User: The target is the ribosomal silencing factor RsfS from Coxiellaceae.

Target sequence: MMSNALVKIIINTMRKHDGLRINNFNTTILSTLADYIIICSAVSERHASTLANKIVWQMKQCGTLCFSVEGNAKSGWILIDFLDIIVHIMLPDVRNFYNLEELWSM

Starting nanobody, numbered sequentially along the chain: QVQLQESGGGLVQPGGSLRLSCAASGSIASIYAIGWYRQPPGKQREWVATILFNGATMYADSVKGRFAISRDNAKNTVYLQMNDLKPEDTAVYYCNAGQRGVGSWGQGTQVTVSS

Here is the predicted structure of the unmutated complex.
């Protein structure tokens, strides 16, 4: 399955489970970064955990296993690494503090 | 492809310190994320810490406050400073980028914490 189709699946999963402020970035021009970075906000630690679990499960059903899951819901920042695609799930305050999206827009 | 090589492990007493190194064969400045992972005896590999290319860091709860991840772009090296080591920190430690084309595991470096 091609990476842009997997991106759509992740975004639809985020929408289905009430992920907020969903953005995606094509980073293929950066030779050592992932092809795509997808980010959304969760309203709570439990919501962040639910989003992460649903995304990992849905991608597994599509034949794509995650390489790693980093961070945790308690810290308000979960990173799911699918190699070509990186997914961020962040509580709003943590997302605003780190302002990662500025880096991906360059 | 950038290759990553772990070093700096060893035998230490509880409460001791070690600094692990993750040396890259090329530039790490544009690598999105570099992480440390560990595999304790008889257990699955687990995430320990991550540093992003902008310097942001994340830590597993079990090591927060005791371990510090850092990077030196000039030396193309990521470090894991491990303080207040405990027997449960005993594991083979790995670093990995998880980037497209670099998502393989090396041999790692053994850390043993025993009295």
């Amino acid at each position: 399955m091609m990476s842009n189709a997997l991106v759509k699946i992740i975004i639809n999963t985020m929408r289905k489970h009430d992920g907020l402020r969903i953005n995606n970035f094509n980073t293929t021009i950066l030779s050592t970064l992932a092809d795509y970075i997808i980010i959304c906000s969760a309203v709570s630690e439990r919501h962040a955990s639910t989003l992460a679990n649903k995304i990992v499960w849905q991608m597994k059903q599509c034949g794509t296993l995650c390489f790693s899951v980093e961070g945790n819901a308690k810290s308000g920042w979960i990173l799911i690494d699918f190699l070509d695609i990186i997914v961020h799930i962040m509580l709003p305050d943590v997302r605003n503090f780190y302002n990662l999206e500025e880096l991906w827009s360059m | 492809q950038v290759q990553l090589q772990e070093s700096g492990g060893g035998l230490v007493q509880p409460g001791g310190s070690l600094r692990l190194s993750c040396a890259a064969s090329g530039s790490i400045a544009s690598i999105y994320a570099i992480g440390w992972y560990r595999q304790p005896p008889g257990k699955q590999r687990e995430w320990v810490a991550t540093i992003l290319f902008n310097g942001a860091t994340m830590y597993a709860d079990s090591v927060k406050g005791r371990f510090a991840i850092s990077r030196d772009n000039a030396k193309n090296t990521v470090y894991l400073q491990m303080n207040d080591l405990k027997p449960e920190d005993t594991a083979v430690y790995y670093c990995n980028a998880g980037q497209r084309g670099v998502g393989s595991w090396g041999q790692g470096t053994q850390v043993t914490v025993s009295s």

Advisor: All the structures and outcomes here are model predictions, and none has been tested by experiment.

User: The binder's Leu52, in CDR2, rests against the target's Trp77 and Leu100. What does Leu52Pro do?

Advisor: The modelled interaction gets much weaker, and no reliable pose emerges. Proline shortens the hydrophobic reach and constrains the backbone, which may distort CDR2.

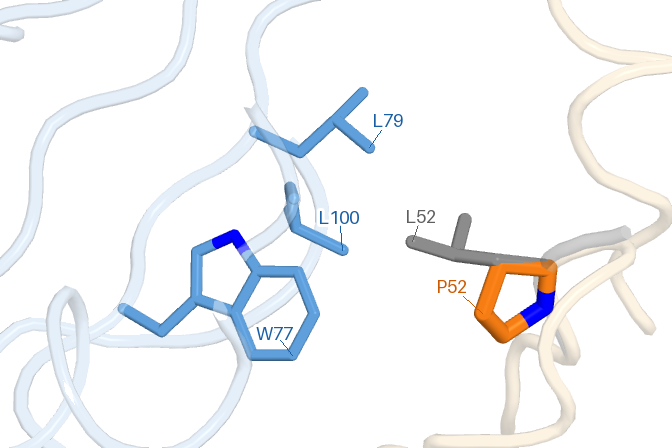
Leu52Pro overlaid on the earlier pose near the target's Trp77 and Leu100, with the old side chain gray, the new one orange and target residues blue. Only one of the repeated predictions is pictured each time, with dashes for its possible hydrogen bonds; the text counts only contacts that most of the models share.

User: Gly98, in the binder's CDR3, only grazes the target's Phe67, Asp81 and Leu83. How does Gly98Asp fare?

Advisor: It is far inferior to the starting design by the score. The aspartate meets the target's Ile86, but the pose shifts and the binder's Asp61 loses its hydrogen bond to Asn72. A negative charge is probably unwelcome so near the target's Asp81.

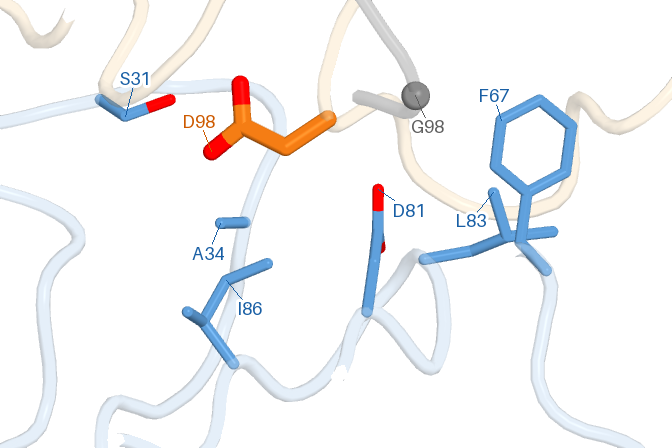
Gly98Asp with the target's Phe67, Asp81, Leu83 and Ile86.

User: What about Met58Ile? This CDR2 methionine lies against the target's Glu70, Trp77 and Leu79.

Advisor: Predicted binding falls sharply, with no dependable placement of the binder. Isoleucine is also hydrophobic, but it branches next to the backbone and may be unable to follow the surface as flexible methionine does.

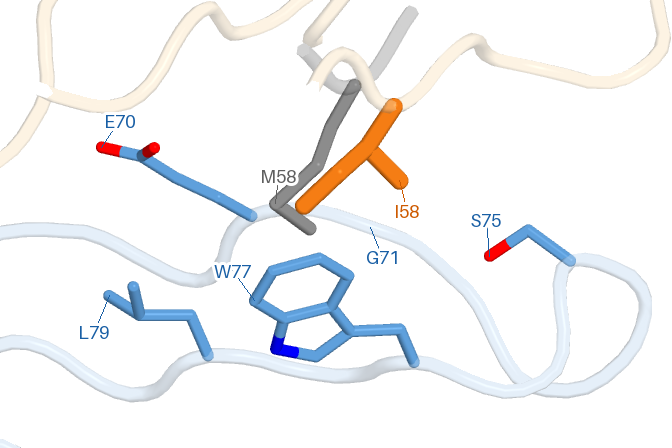
Met58Ile with the target's Glu70, Trp77 and Leu79.

User: In CDR1, Tyr32 contacts the target's Leu33, Ile37, Ile86, His88 and Trp104, and hydrogen-bonds to His88. What happens with Tyr32Asn?

Advisor: This design is far inferior by the score, and its pose is uncertain. A short polar side chain presumably can neither fill this largely hydrophobic pocket nor reach the histidine.

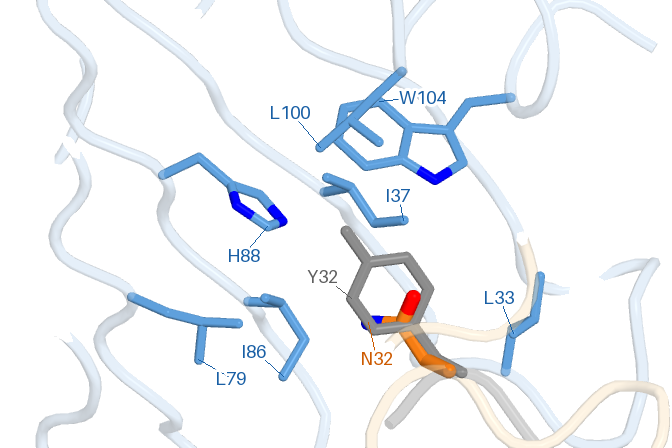
Tyr32Asn among the target's Leu33, Ile37, Ile86, His88 and Trp104.

User: The binder's Gly103, in CDR3, just brushes the target's Phe67 and Leu83. What comes of Gly103Arg?

Advisor: The modelled interaction gets stronger, so this becomes the best design so far and Arg103 is carried forward. The arginine lies against the target's Leu83. Its long stem probably covers hydrophobic surface that glycine leaves open, and its charge may suit the acidic surroundings.

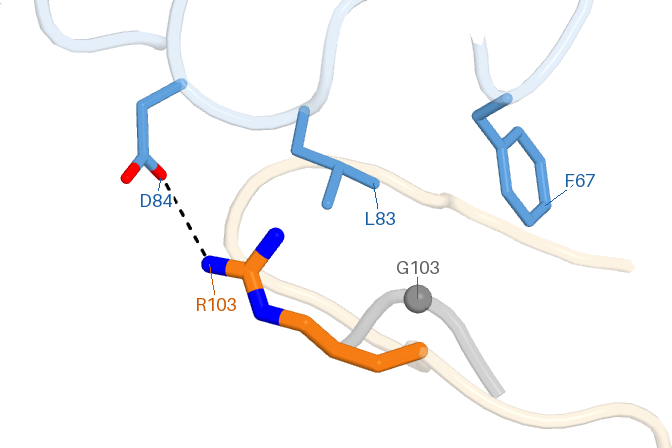
Gly103Arg with the target's Phe67, Leu83 and Asp84.

User: In that design, Gly98 makes only slight contact with the target's Asp81. How does Gly98Tyr compare?

Advisor: It is far inferior by the score. The tyrosine touches the target's Ala34, Asp81, Leu83 and Ile86 and hydrogen-bonds to the Leu83 backbone. The binder's Arg103 gains a salt bridge to Glu70 but leaves Leu83, and its Asn96 leaves Phe67. The rigid ring may be displacing its neighbours, though the contacts alone do not explain so large a drop.

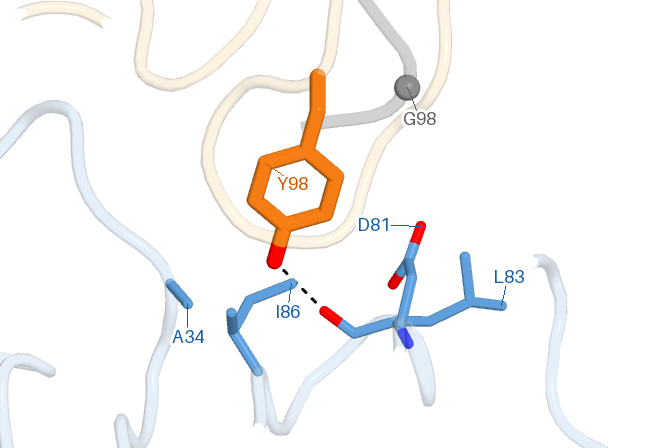
Gly98Tyr with the target's Ala34, Asp81, Leu83 and Ile86, the old binder overlaid on the new pose.

User: Phe53, in CDR2, sits against the target's Leu103 and Trp104. What is the effect of Phe53Gly?

Advisor: The modelled interaction weakens greatly. Glycine keeps no consistent contact with the target, which suggests that the ring's cover of these two helix residues matters. A looser loop could add to the cost.

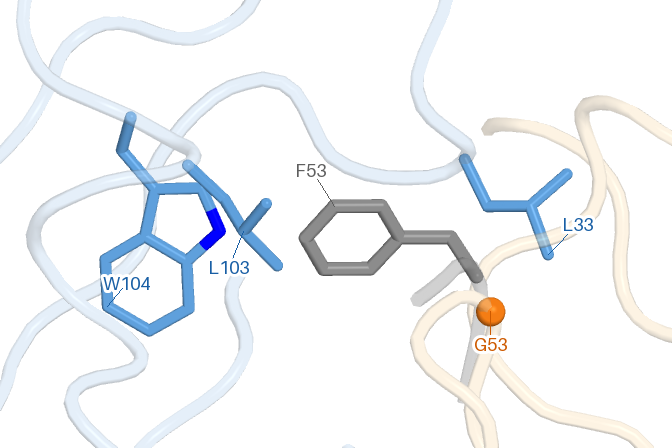
Phe53Gly with the target's Leu103 and Trp104.

User: How about Tyr32Arg, replacing the ring that fills the target's pocket and bonds to His88?

Advisor: By the score it falls far below the best design so far, and no convincing pose is found. Arginine has the length, but it would probably bury a charge among the target's Leu33, Ile37, Ile86 and Trp104.

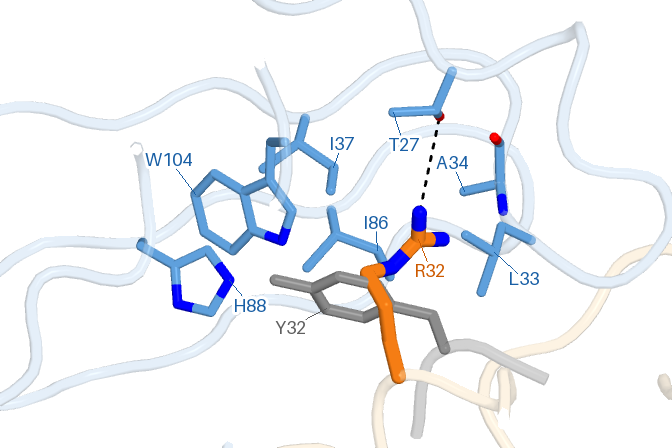
Tyr32Arg among the target's Leu33, Ile37, Ile86, His88 and Trp104.

User: And Tyr32Gln, at the same pocket beside the target's His88?

Advisor: The modelled interaction becomes much weaker. Glutamine only skims the target's Ile37, Ile86 and Trp104, and the bond to His88 is gone. The binder's Arg100 gains hydrogen bonds to the backbone of the target's Leu30 and Ser31, but these apparently cannot make up for a poorly filled pocket.

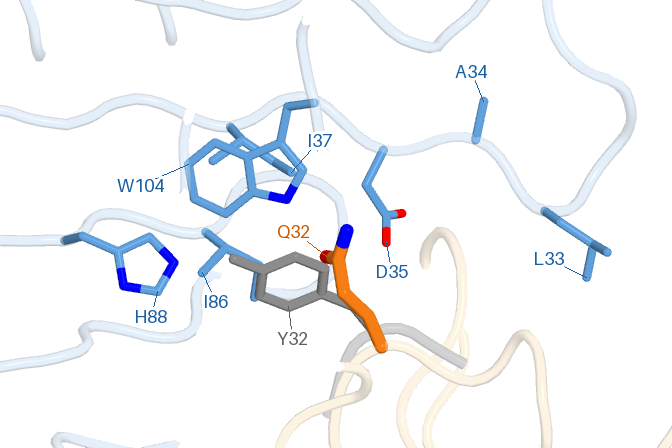
Tyr32Gln with the target's Ile37, Ile86, His88 and Trp104.

User: What does Gly98Arg do, where the glycine scarcely reaches the target's Asp81?

Advisor: It is about level by the score, so the substitution is not kept. The arginine forms salt bridges with the target's Glu70 and Asp81 and touches Ile86, while the binder's Arg100 gains contacts with the target's Thr32 and Ala34. However, the binder's Tyr32 no longer rests on His88, nor its Asn96 on Phe67. The charge seems suitable, but fitting the broad tip may cancel the benefit.

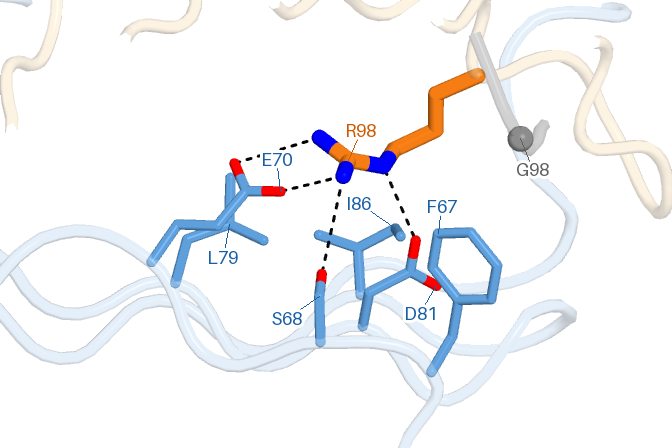
Gly98Arg with the target's Glu70, Asp81 and Ile86, the old binder overlaid on the new pose.

User: And Gly98Lys, replacing that same glycine at the edge of the target's Asp81?

Advisor: This one is superior by the score and becomes the best design so far, carrying both Lys98 and Arg103. The lysine bridges the target's Glu70 and Asp81 and hydrogen-bonds to Ser68. The binder's Arg100 also gains contact with Ala34, and nothing is lost elsewhere. Lysine's slimmer tip probably supplies the charge without disturbing its neighbours.

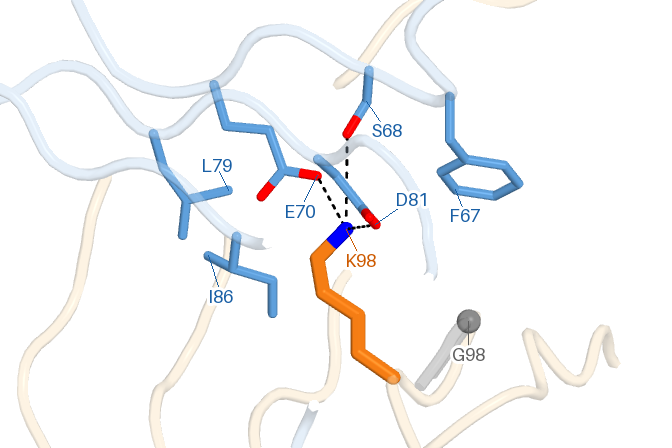
Gly98Lys with the target's Ser68, Glu70 and Asp81, the old binder overlaid on the new pose.

User: The binder's Leu52 now leans on the target's Trp77 alone. What does Leu52Phe change?

Advisor: The modelled interaction stays about the same, and leucine is retained. The ring reaches the target's Trp77, Leu79 and His88, while the binder's Trp47 and Met58 pick up contacts with Glu70. There appears to be room for a larger hydrophobic residue, but the added contacts bring no clear gain.

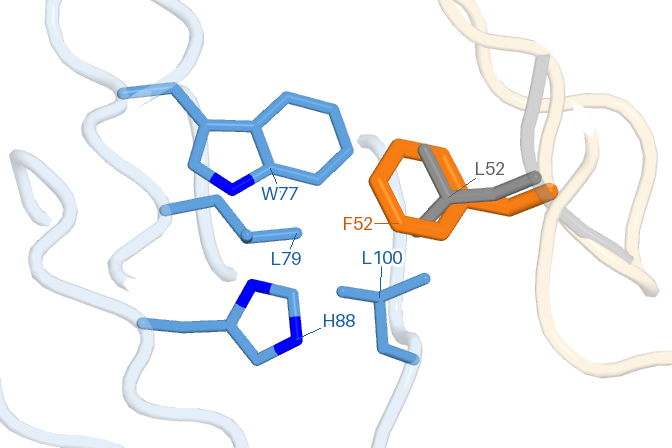
Leu52Phe with the target's Trp77, Leu79 and His88.

User: Tyr32 touches the target's Leu33, Ile37, Ile86 and Trp104 and still bonds to His88. How does Tyr32Phe do?

Advisor: Predicted binding is much weaker. Without the hydroxyl, the bond to His88 disappears and the ring keeps only Leu33 and Ile86. The binder's Phe53 also loses the target's Trp104, and its Arg100 packs less against Asp35. Taken with the other substitutions here, this suggests the pocket needs both the ring and the hydroxyl that anchors it.

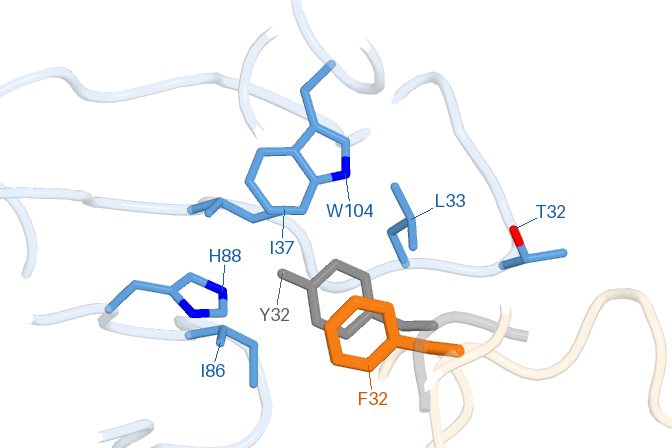
Tyr32Phe with the target's Leu33, Ile37, Ile86, His88 and Trp104.

User: Met58 currently lies across the target's Trp77 and Leu79. What happens with Met58Tyr?

Advisor: The design is far inferior by the score. Tyrosine keeps both contacts and adds the target's Glu70 and Gly71, while the binder's Arg100 loses its packing against Asp35. These changes do not readily explain the drop, although a stiff ring may fit less well than methionine.

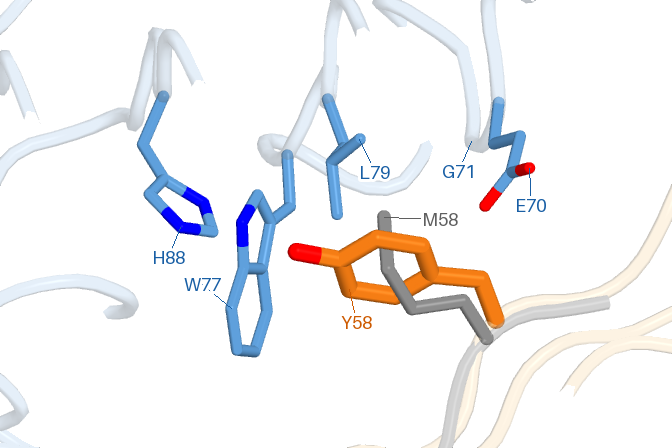
Met58Tyr with the target's Glu70, Gly71, Trp77 and Leu79.

User: The binder's Lys98 pairs with the target's Glu70 and Asp81 and bonds to Ser68. What about Lys98Asp?

Advisor: The modelled interaction gets far weaker. Both salt bridges and the hydrogen bond vanish, and the binder's Arg100 again loses packing against Asp35. The aspartate touches the target's Ile86 but sits close to Asp81, so repulsion probably replaces attraction.

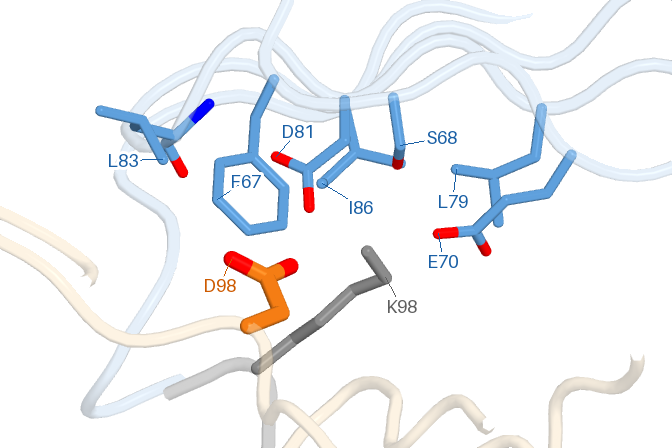
Lys98Asp with the target's Ser68, Glu70, Asp81 and Ile86.

User: What does Met58Phe do to the methionine's spot on the target's Trp77 and Leu79?

Advisor: It leaves the design far inferior by the score. The ring keeps Trp77 but loses Leu79. The binder's Phe53 gains the target's Leu33, while its Asp61 loses the hydrogen bond to Asn72. As with isoleucine and tyrosine, hydrophobicity seems no substitute for methionine's slender, flexible shape.

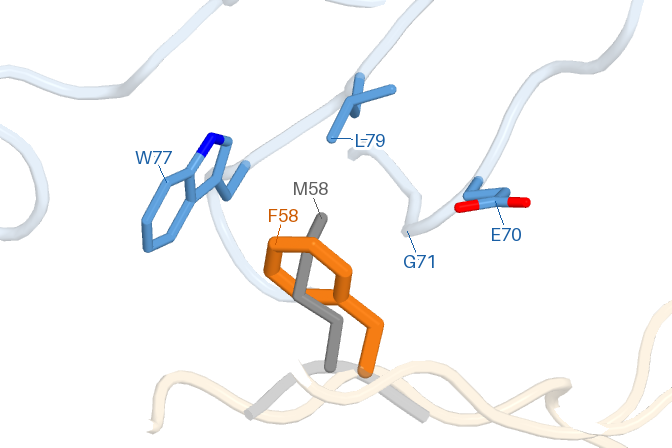
Met58Phe with the target's Glu70, Trp77 and Leu79.

User: Which design is best overall?

Advisor: The one combining Gly98Lys and Gly103Arg. It is far superior to the start by the score, and its interface is predicted with confidence. In it, the binder's Arg103 lies against the target's Phe67 and Leu83, hydrogen-bonds to the Leu83 backbone and joins Lys98 in pairing with Asp81.

Its sequence is: QVQLQESGGGLVQPGGSLRLSCAASGSIASIYAIGWYRQPPGKQREWVATILFNGATMYADSVKGRFAISRDNAKNTVYLQMNDLKPEDTAVYYCNAKQRGVRSWGQGTQVTVSS

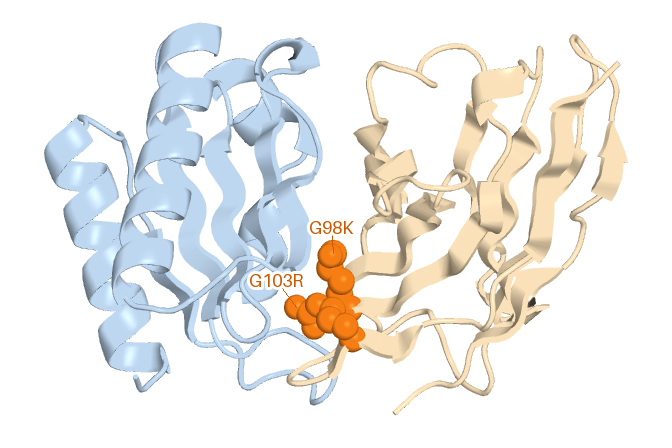
The whole final complex, with the target pale blue, the binder pale orange and the side chains that differ from the start as orange spheres.

User: So what does this target want from a binder?

Advisor: The predictions favor positive charge from CDR3 against the target's acidic strand residues: lysine at binder position 98, between Glu70 and Asp81, and arginine at 103, beside Asp81 and Leu83. They also favor tyrosine at 32, filling the hydrophobic pocket and bonding to the target's His88. In CDR2, they prefer phenylalanine at 53 against the target's Leu103 and Trp104, methionine at 58 across Trp77 and Leu79, and either leucine or phenylalanine at 52.

The binder's Tyr37 and Thr50 also hydrogen-bond to Glu70, and its Arg100 pairs with Asp35, though no substitution probes their importance.

The predictions disfavor aspartate or tyrosine at binder position 98, proline at 52, glycine at 53, branched or aromatic replacements at 58, and loss of either the ring or the hydroxyl at 32. Extra contacts alone are not enough: the modelled gains come where a glycine gives way to a long, positively charged side chain that fits among its neighbours.